Biochemist: The target is a CopZ zinc binding domain-containing protein from Desulfosarcina, possibly just one domain of it.

Target sequence: MTPGAFSTAHVDPSFKTCSNCGKHWGRLKDFIQDPGIELTGYMPTFDDLSTGLFLFNHRCGTTLACQVALFEHLYDGPVYRTRKKGTTECPGFCQNQTDFTPCPTECNCAFVRDILLMLKHWPKFEPPETPTAGASPDSGDNQ

Starting minibinder: SLEEKFVKELLKPFEDRLGKEDRKIVEEWAKKAMKKDKVFKKKLKKFKGDDVRKLINNVIFFIRQ

Structural biologist: Every structure and binding outcome here is a prediction, with no measured affinity behind it.

Biochemist: The first round is W29Y. What does the binder's Trp29 touch?

Structural biologist: From helix 2 it packs on the target's Met43, Pro44, Thr45 and Leu53, and hydrogen-bonds to the Met43 backbone. The mutation comes out ahead in the prediction and becomes the running best. Tyrosine keeps the packing but bonds to the Pro44 backbone instead, while the binder's Phe14 gains contact with Met43. The smaller ring may fit more comfortably.

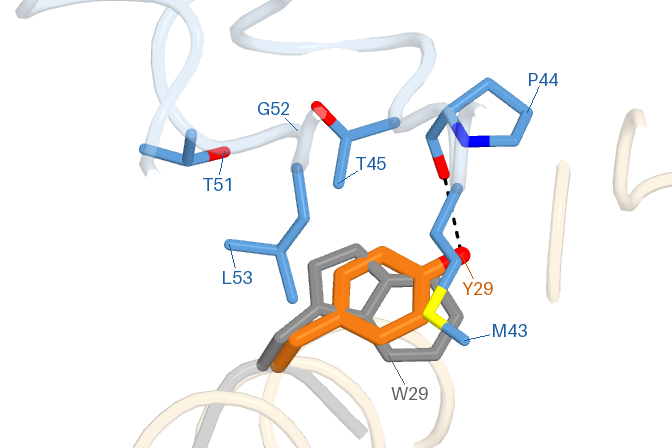
W29Y beside target Met43, Pro44, Thr45 and Leu53, with the old side chain gray, the new one orange and target residues blue. Each close-up shows one of several predicted models, with close polar atoms joined by dashes; a bond that most other predictions lack is treated as absent in the text.

Biochemist: What about K38A, in helix 3?

Structural biologist: Lys38 rests against the target's Asp47 and bonds to it through its own backbone. Predicted binding is unchanged, so the lysine stays. Alanine retains that hydrogen bond, suggesting the side chain adds little.

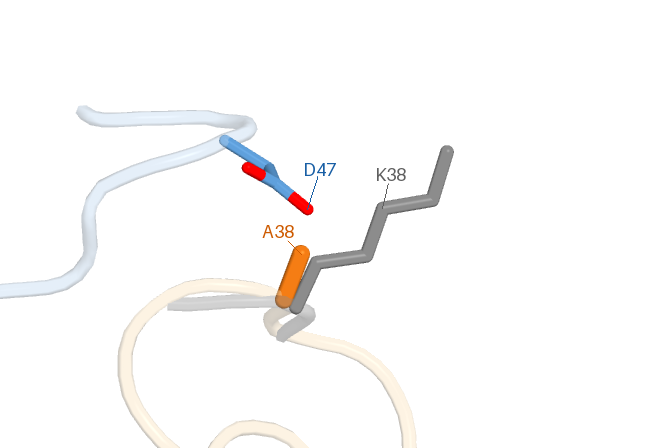
K38A near target Asp47.

Biochemist: And I25S, in helix 2?

Structural biologist: Ile25 lies against the target's Leu53 and Ala65. The calculation has no real preference, and Ile25 remains. Serine hardly reaches either partner, so this hydrophobic contact seems dispensable.

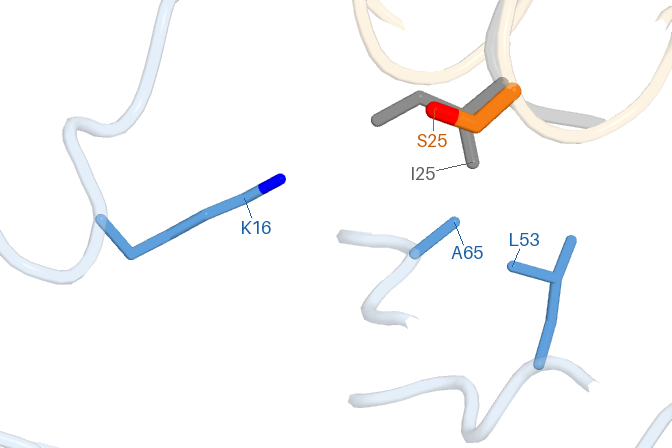
I25S with target Leu53 and Ala65.

Biochemist: How does Q65K fare?

Structural biologist: Gln65, the binder's C-terminal residue, packs against and hydrogen-bonds to the target's Glu38. The variant ties in silico and is not kept. Lysine forms a salt bridge with Glu38, but at an exposed chain end that may be worth no more than the hydrogen bond.

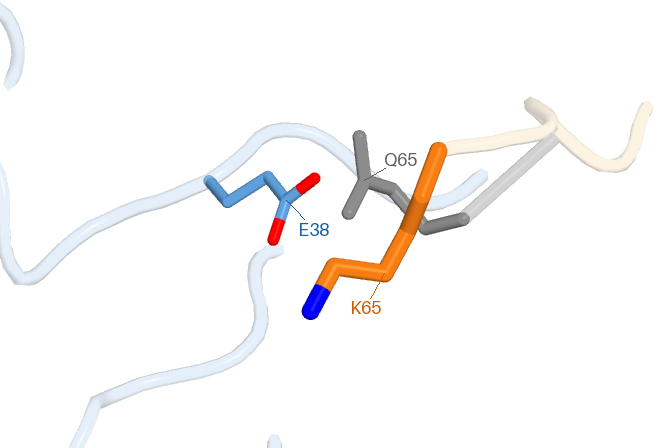
Q65K beside target Glu38.

Biochemist: Nearby, what happens with I63L?

Structural biologist: Ile63, in the binder's tail, touches the target's Leu39, Thr40, Gly41 and Phe100, pairing backbone to backbone with Thr40. Predicted binding holds steady, and isoleucine stays. Leucine loses Leu39 and Gly41 but keeps Phe100 and the Thr40 pairing, which probably matter more.

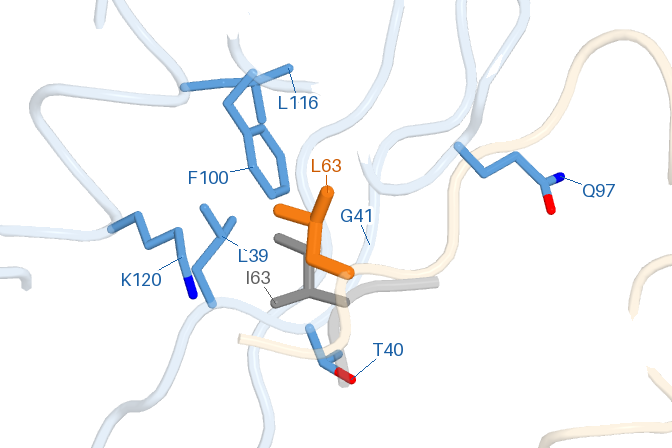
I63L among target Leu39, Thr40, Gly41 and Phe100.

Biochemist: Back in helix 2, what about I25M?

Structural biologist: This again replaces the isoleucine on the target's Leu53 and Ala65. It comes out level in the prediction and is set aside. Methionine trades Leu53 for the target's Cys66. Together with the serine result, that suggests a tolerant position.

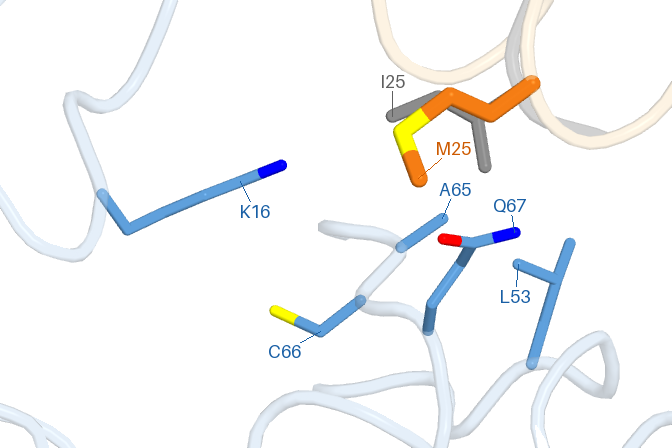
I25M near target Leu53, Ala65 and Cys66.

Biochemist: What does K43G do?

Structural biologist: The binder's Lys43, in helix 3, leans on the target's Phe46. Predicted binding is about the same, so the running best stands. Glycine makes no lasting contact with the target, implying that the lysine's packing contributes little.

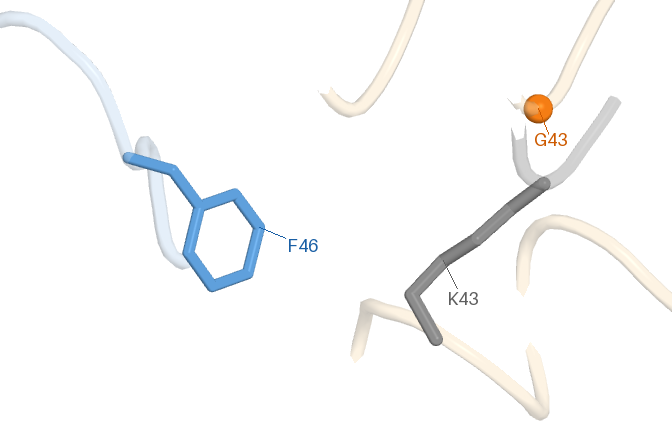
K43G near target Phe46.

Biochemist: And Y29I?

Structural biologist: The binder's Tyr29 covers the target's Met43, Pro44, Thr45 and Leu53 and bonds to the Pro44 backbone. The mutation underperforms in silico and is dropped. Isoleucine reaches only Met43 and Leu53, and the binder's Phe14 and Val26 lose contact with Met43. This site seems to need a broad ring with a hydrogen-bond donor, which both tryptophan and tyrosine supply.

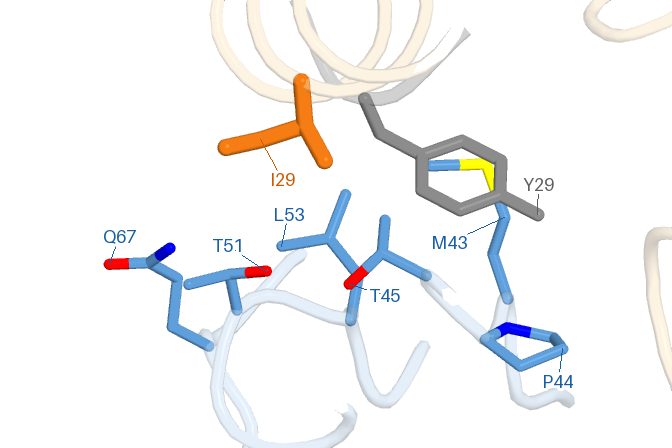
Y29I with target Met43, Pro44, Thr45 and Leu53.

Biochemist: In the tail, how does F61L compare?

Structural biologist: Phe61 packs on the target's Tyr42, Pro44, Gln97 and Phe100, and its backbone pairs with Tyr42. The calculation rates the two about equally, so Phe61 stays. Leucine keeps everything except Pro44, suggesting an aliphatic side chain can supply much of this packing.

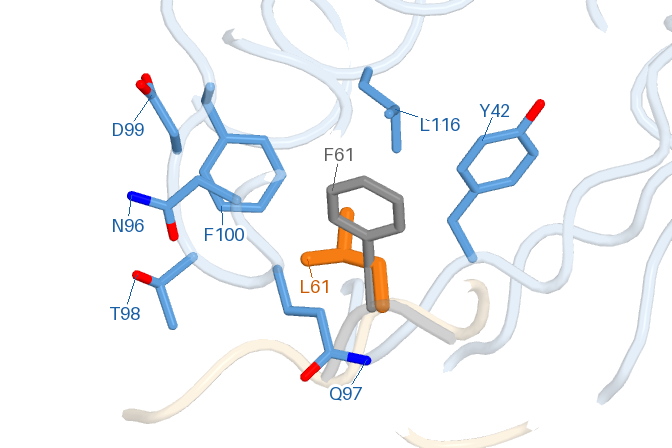
F61L among target Tyr42, Gln97 and Phe100.

Biochemist: What about F40M, in helix 3?

Structural biologist: The binder's Phe40 sits against the target's Phe46. The mutation is favored by the calculation and joins Tyr29 in the running best. Methionine touches the same residue, and a few contacts elsewhere disappear, so the contacts don't explain the gain. Its flexibility might let it settle better against the ring.

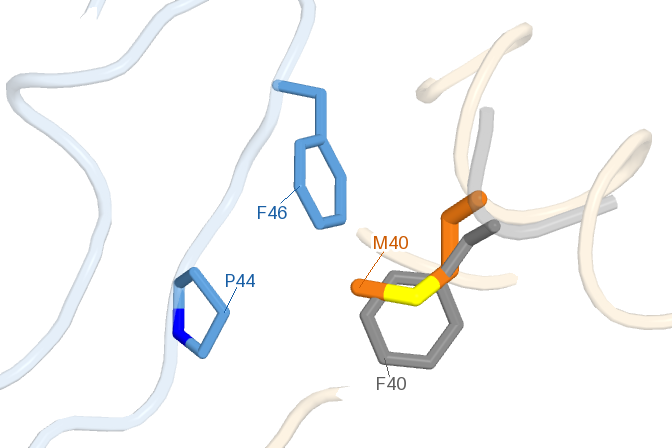
F40M beside target Pro44 and Phe46.

Biochemist: Then I60L?

Structural biologist: The binder's Ile60, just after helix 4, packs on the target's Met43 and bonds through its backbone to Gln97. Predicted binding is reduced, and isoleucine stays. Leucine preserves both interactions, so the cause is unclear. Isoleucine's branching next to the backbone may help shape the tail.

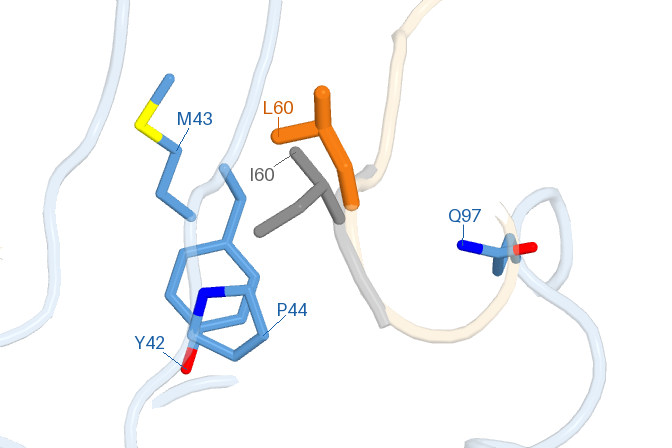
I60L near target Met43 and Gln97.

Biochemist: Next door, what does F61Y do?

Structural biologist: In the current running best, Phe61 touches the target's Tyr42 and Gln97 and pairs with the Tyr42 backbone. The variant outperforms it in silico and is carried forward. Tyrosine keeps those contacts, adds packing on the target's Phe100 and Leu116, and hydrogen-bonds to Arg113 and the Cys94 backbone. Its hydroxyl probably anchors the ring through polar partners that neither phenylalanine nor leucine can use.

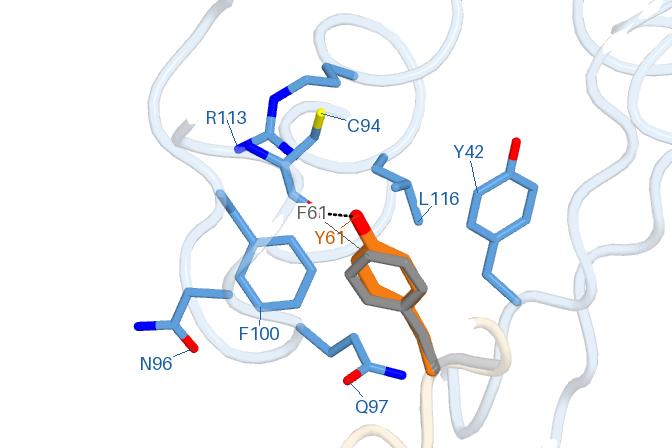
F61Y among target Tyr42, Cys94, Gln97, Phe100, Arg113 and Leu116.

Biochemist: And I60F?

Structural biologist: Ile60 still rests on the target's Met43, with its backbone bonded to Gln97. The mutation comes out far behind in the prediction and is discarded. Phenylalanine keeps both and adds Pro44, so lost contacts are not the explanation. As with leucine, shape may be the issue, here compounded by bulk.

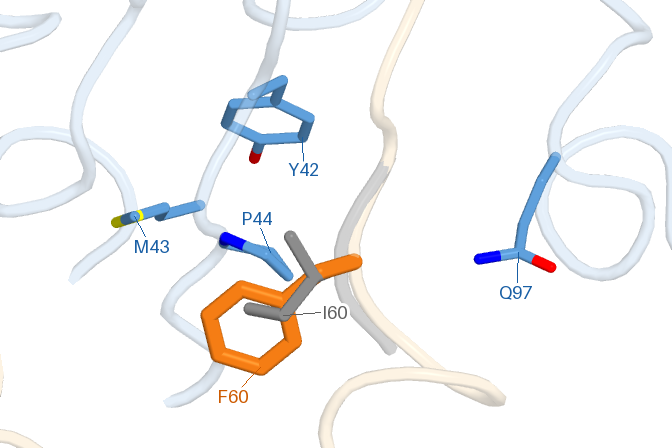
I60F beside target Met43, Pro44 and Gln97.

Biochemist: What happens with L18S?

Structural biologist: Leu18, in the loop between the binder's first two helices, packs on the target's Thr63. The calculation strongly disfavors the change, so it is dropped. The variant cannot be placed reliably on the target, leaving its contacts uncertain. Leucine may brace the loop that runs along the target's strand.

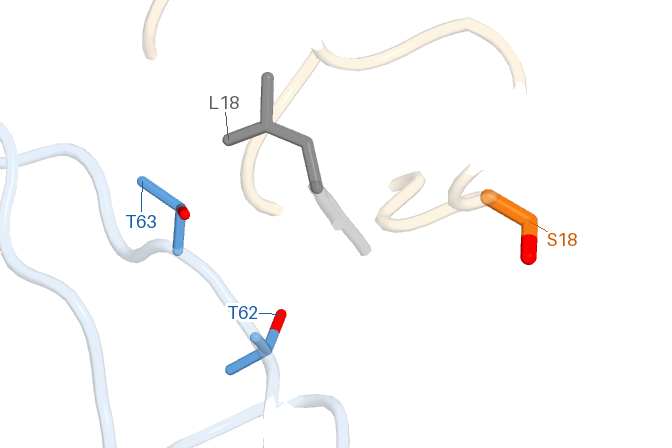
L18S near target Thr62 and Thr63, with the variant laid onto the earlier design's pose.

Biochemist: How about V59I, in helix 4?

Structural biologist: The binder's Val59 contacts the target's Phe46. Predicted binding is sharply reduced, and valine stays. Although larger, isoleucine holds no consistent contact with the target, and the binder's Gln65 leaves Glu38. Perhaps the extra carbon disturbs the packing that positions the tail.

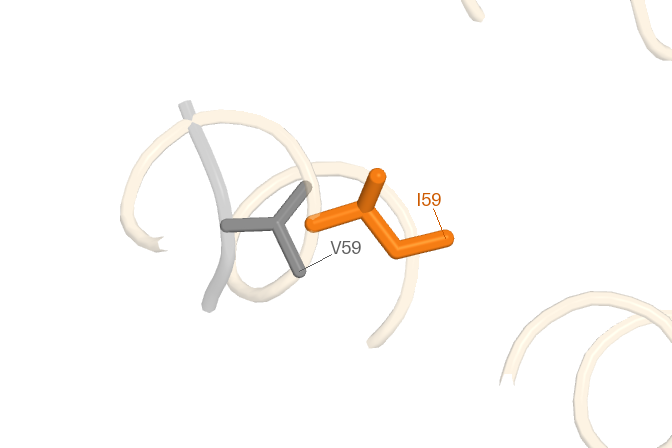
V59I, with the old binder laid onto the new pose and no target residue close enough to draw.

Biochemist: And its neighbor, N58D?

Structural biologist: The binder's Asn58 only grazes the target's Gln97. The mutation underperforms badly in silico and is not kept. Aspartate finds no stable partner and the binder shifts: Tyr29 loses the target's Thr45, and Asp37 loses its hydrogen bonds to the backbone of the target's Phe46 and Asp47. A negative charge near the helix's C-terminal end may be destabilizing, though that is an inference.

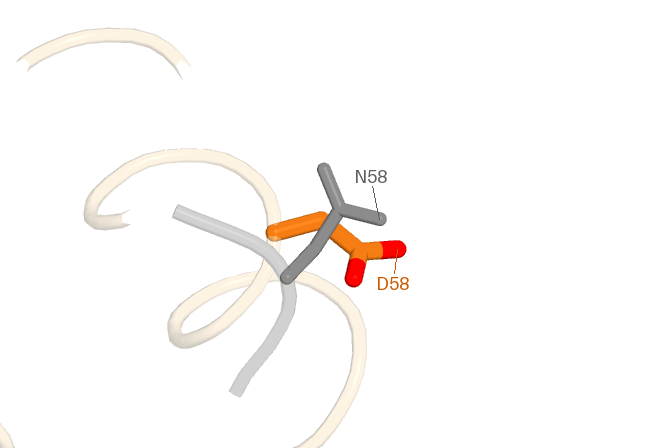
N58D, with the old binder laid onto the new pose and no target residue close enough to draw.

Biochemist: Which design is best overall?

Structural biologist: The one carrying W29Y+F40M+F61Y. It comes out far ahead of the start in the prediction, with a confidently modelled interface.

Final sequence: SLEEKFVKELLKPFEDRLGKEDRKIVEEYAKKAMKKDKVMKKKLKKFKGDDVRKLINNVIYFIRQ

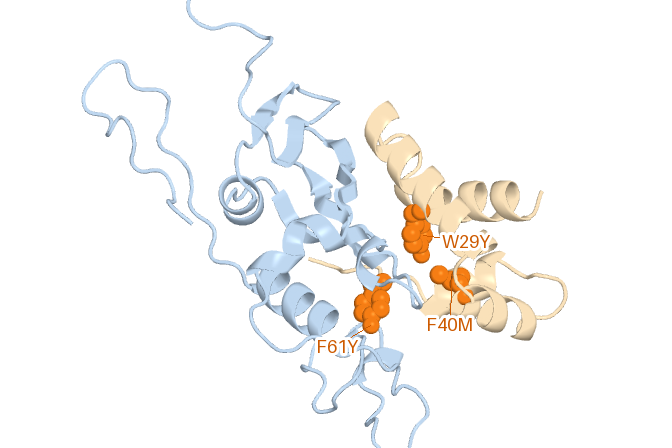
The whole final complex, with the target pale blue, the binder pale orange and side chains that differ from the start as orange spheres.

Biochemist: So what does this target want from a binder?

Structural biologist: The predictions favor hydrophobic cover for its Met43, Leu53 and Phe46, combined with well-placed hydrogen bonds. On the binder, they favor tyrosine at 29, spanning the target's Met43 to Thr45, and methionine at 40, against its Phe46. Tyrosine at 61 combines packing with bonds to the target's Cys94 and Arg113. In the model, binder residues 17, 61 and 63 also pair with the backbone of the target's Thr63, Tyr42 and Thr40, respectively.

Binder positions 25, 38, 43, 63 and 65 tolerate the substitutions tried, without gain. The calculations favor keeping Leu18, Asn58, Val59 and Ile60. They argue against losing the ring at 29, putting a small polar residue at 18 or a negative charge at 58, and enlarging or reshaping the side chains at 59 and 60.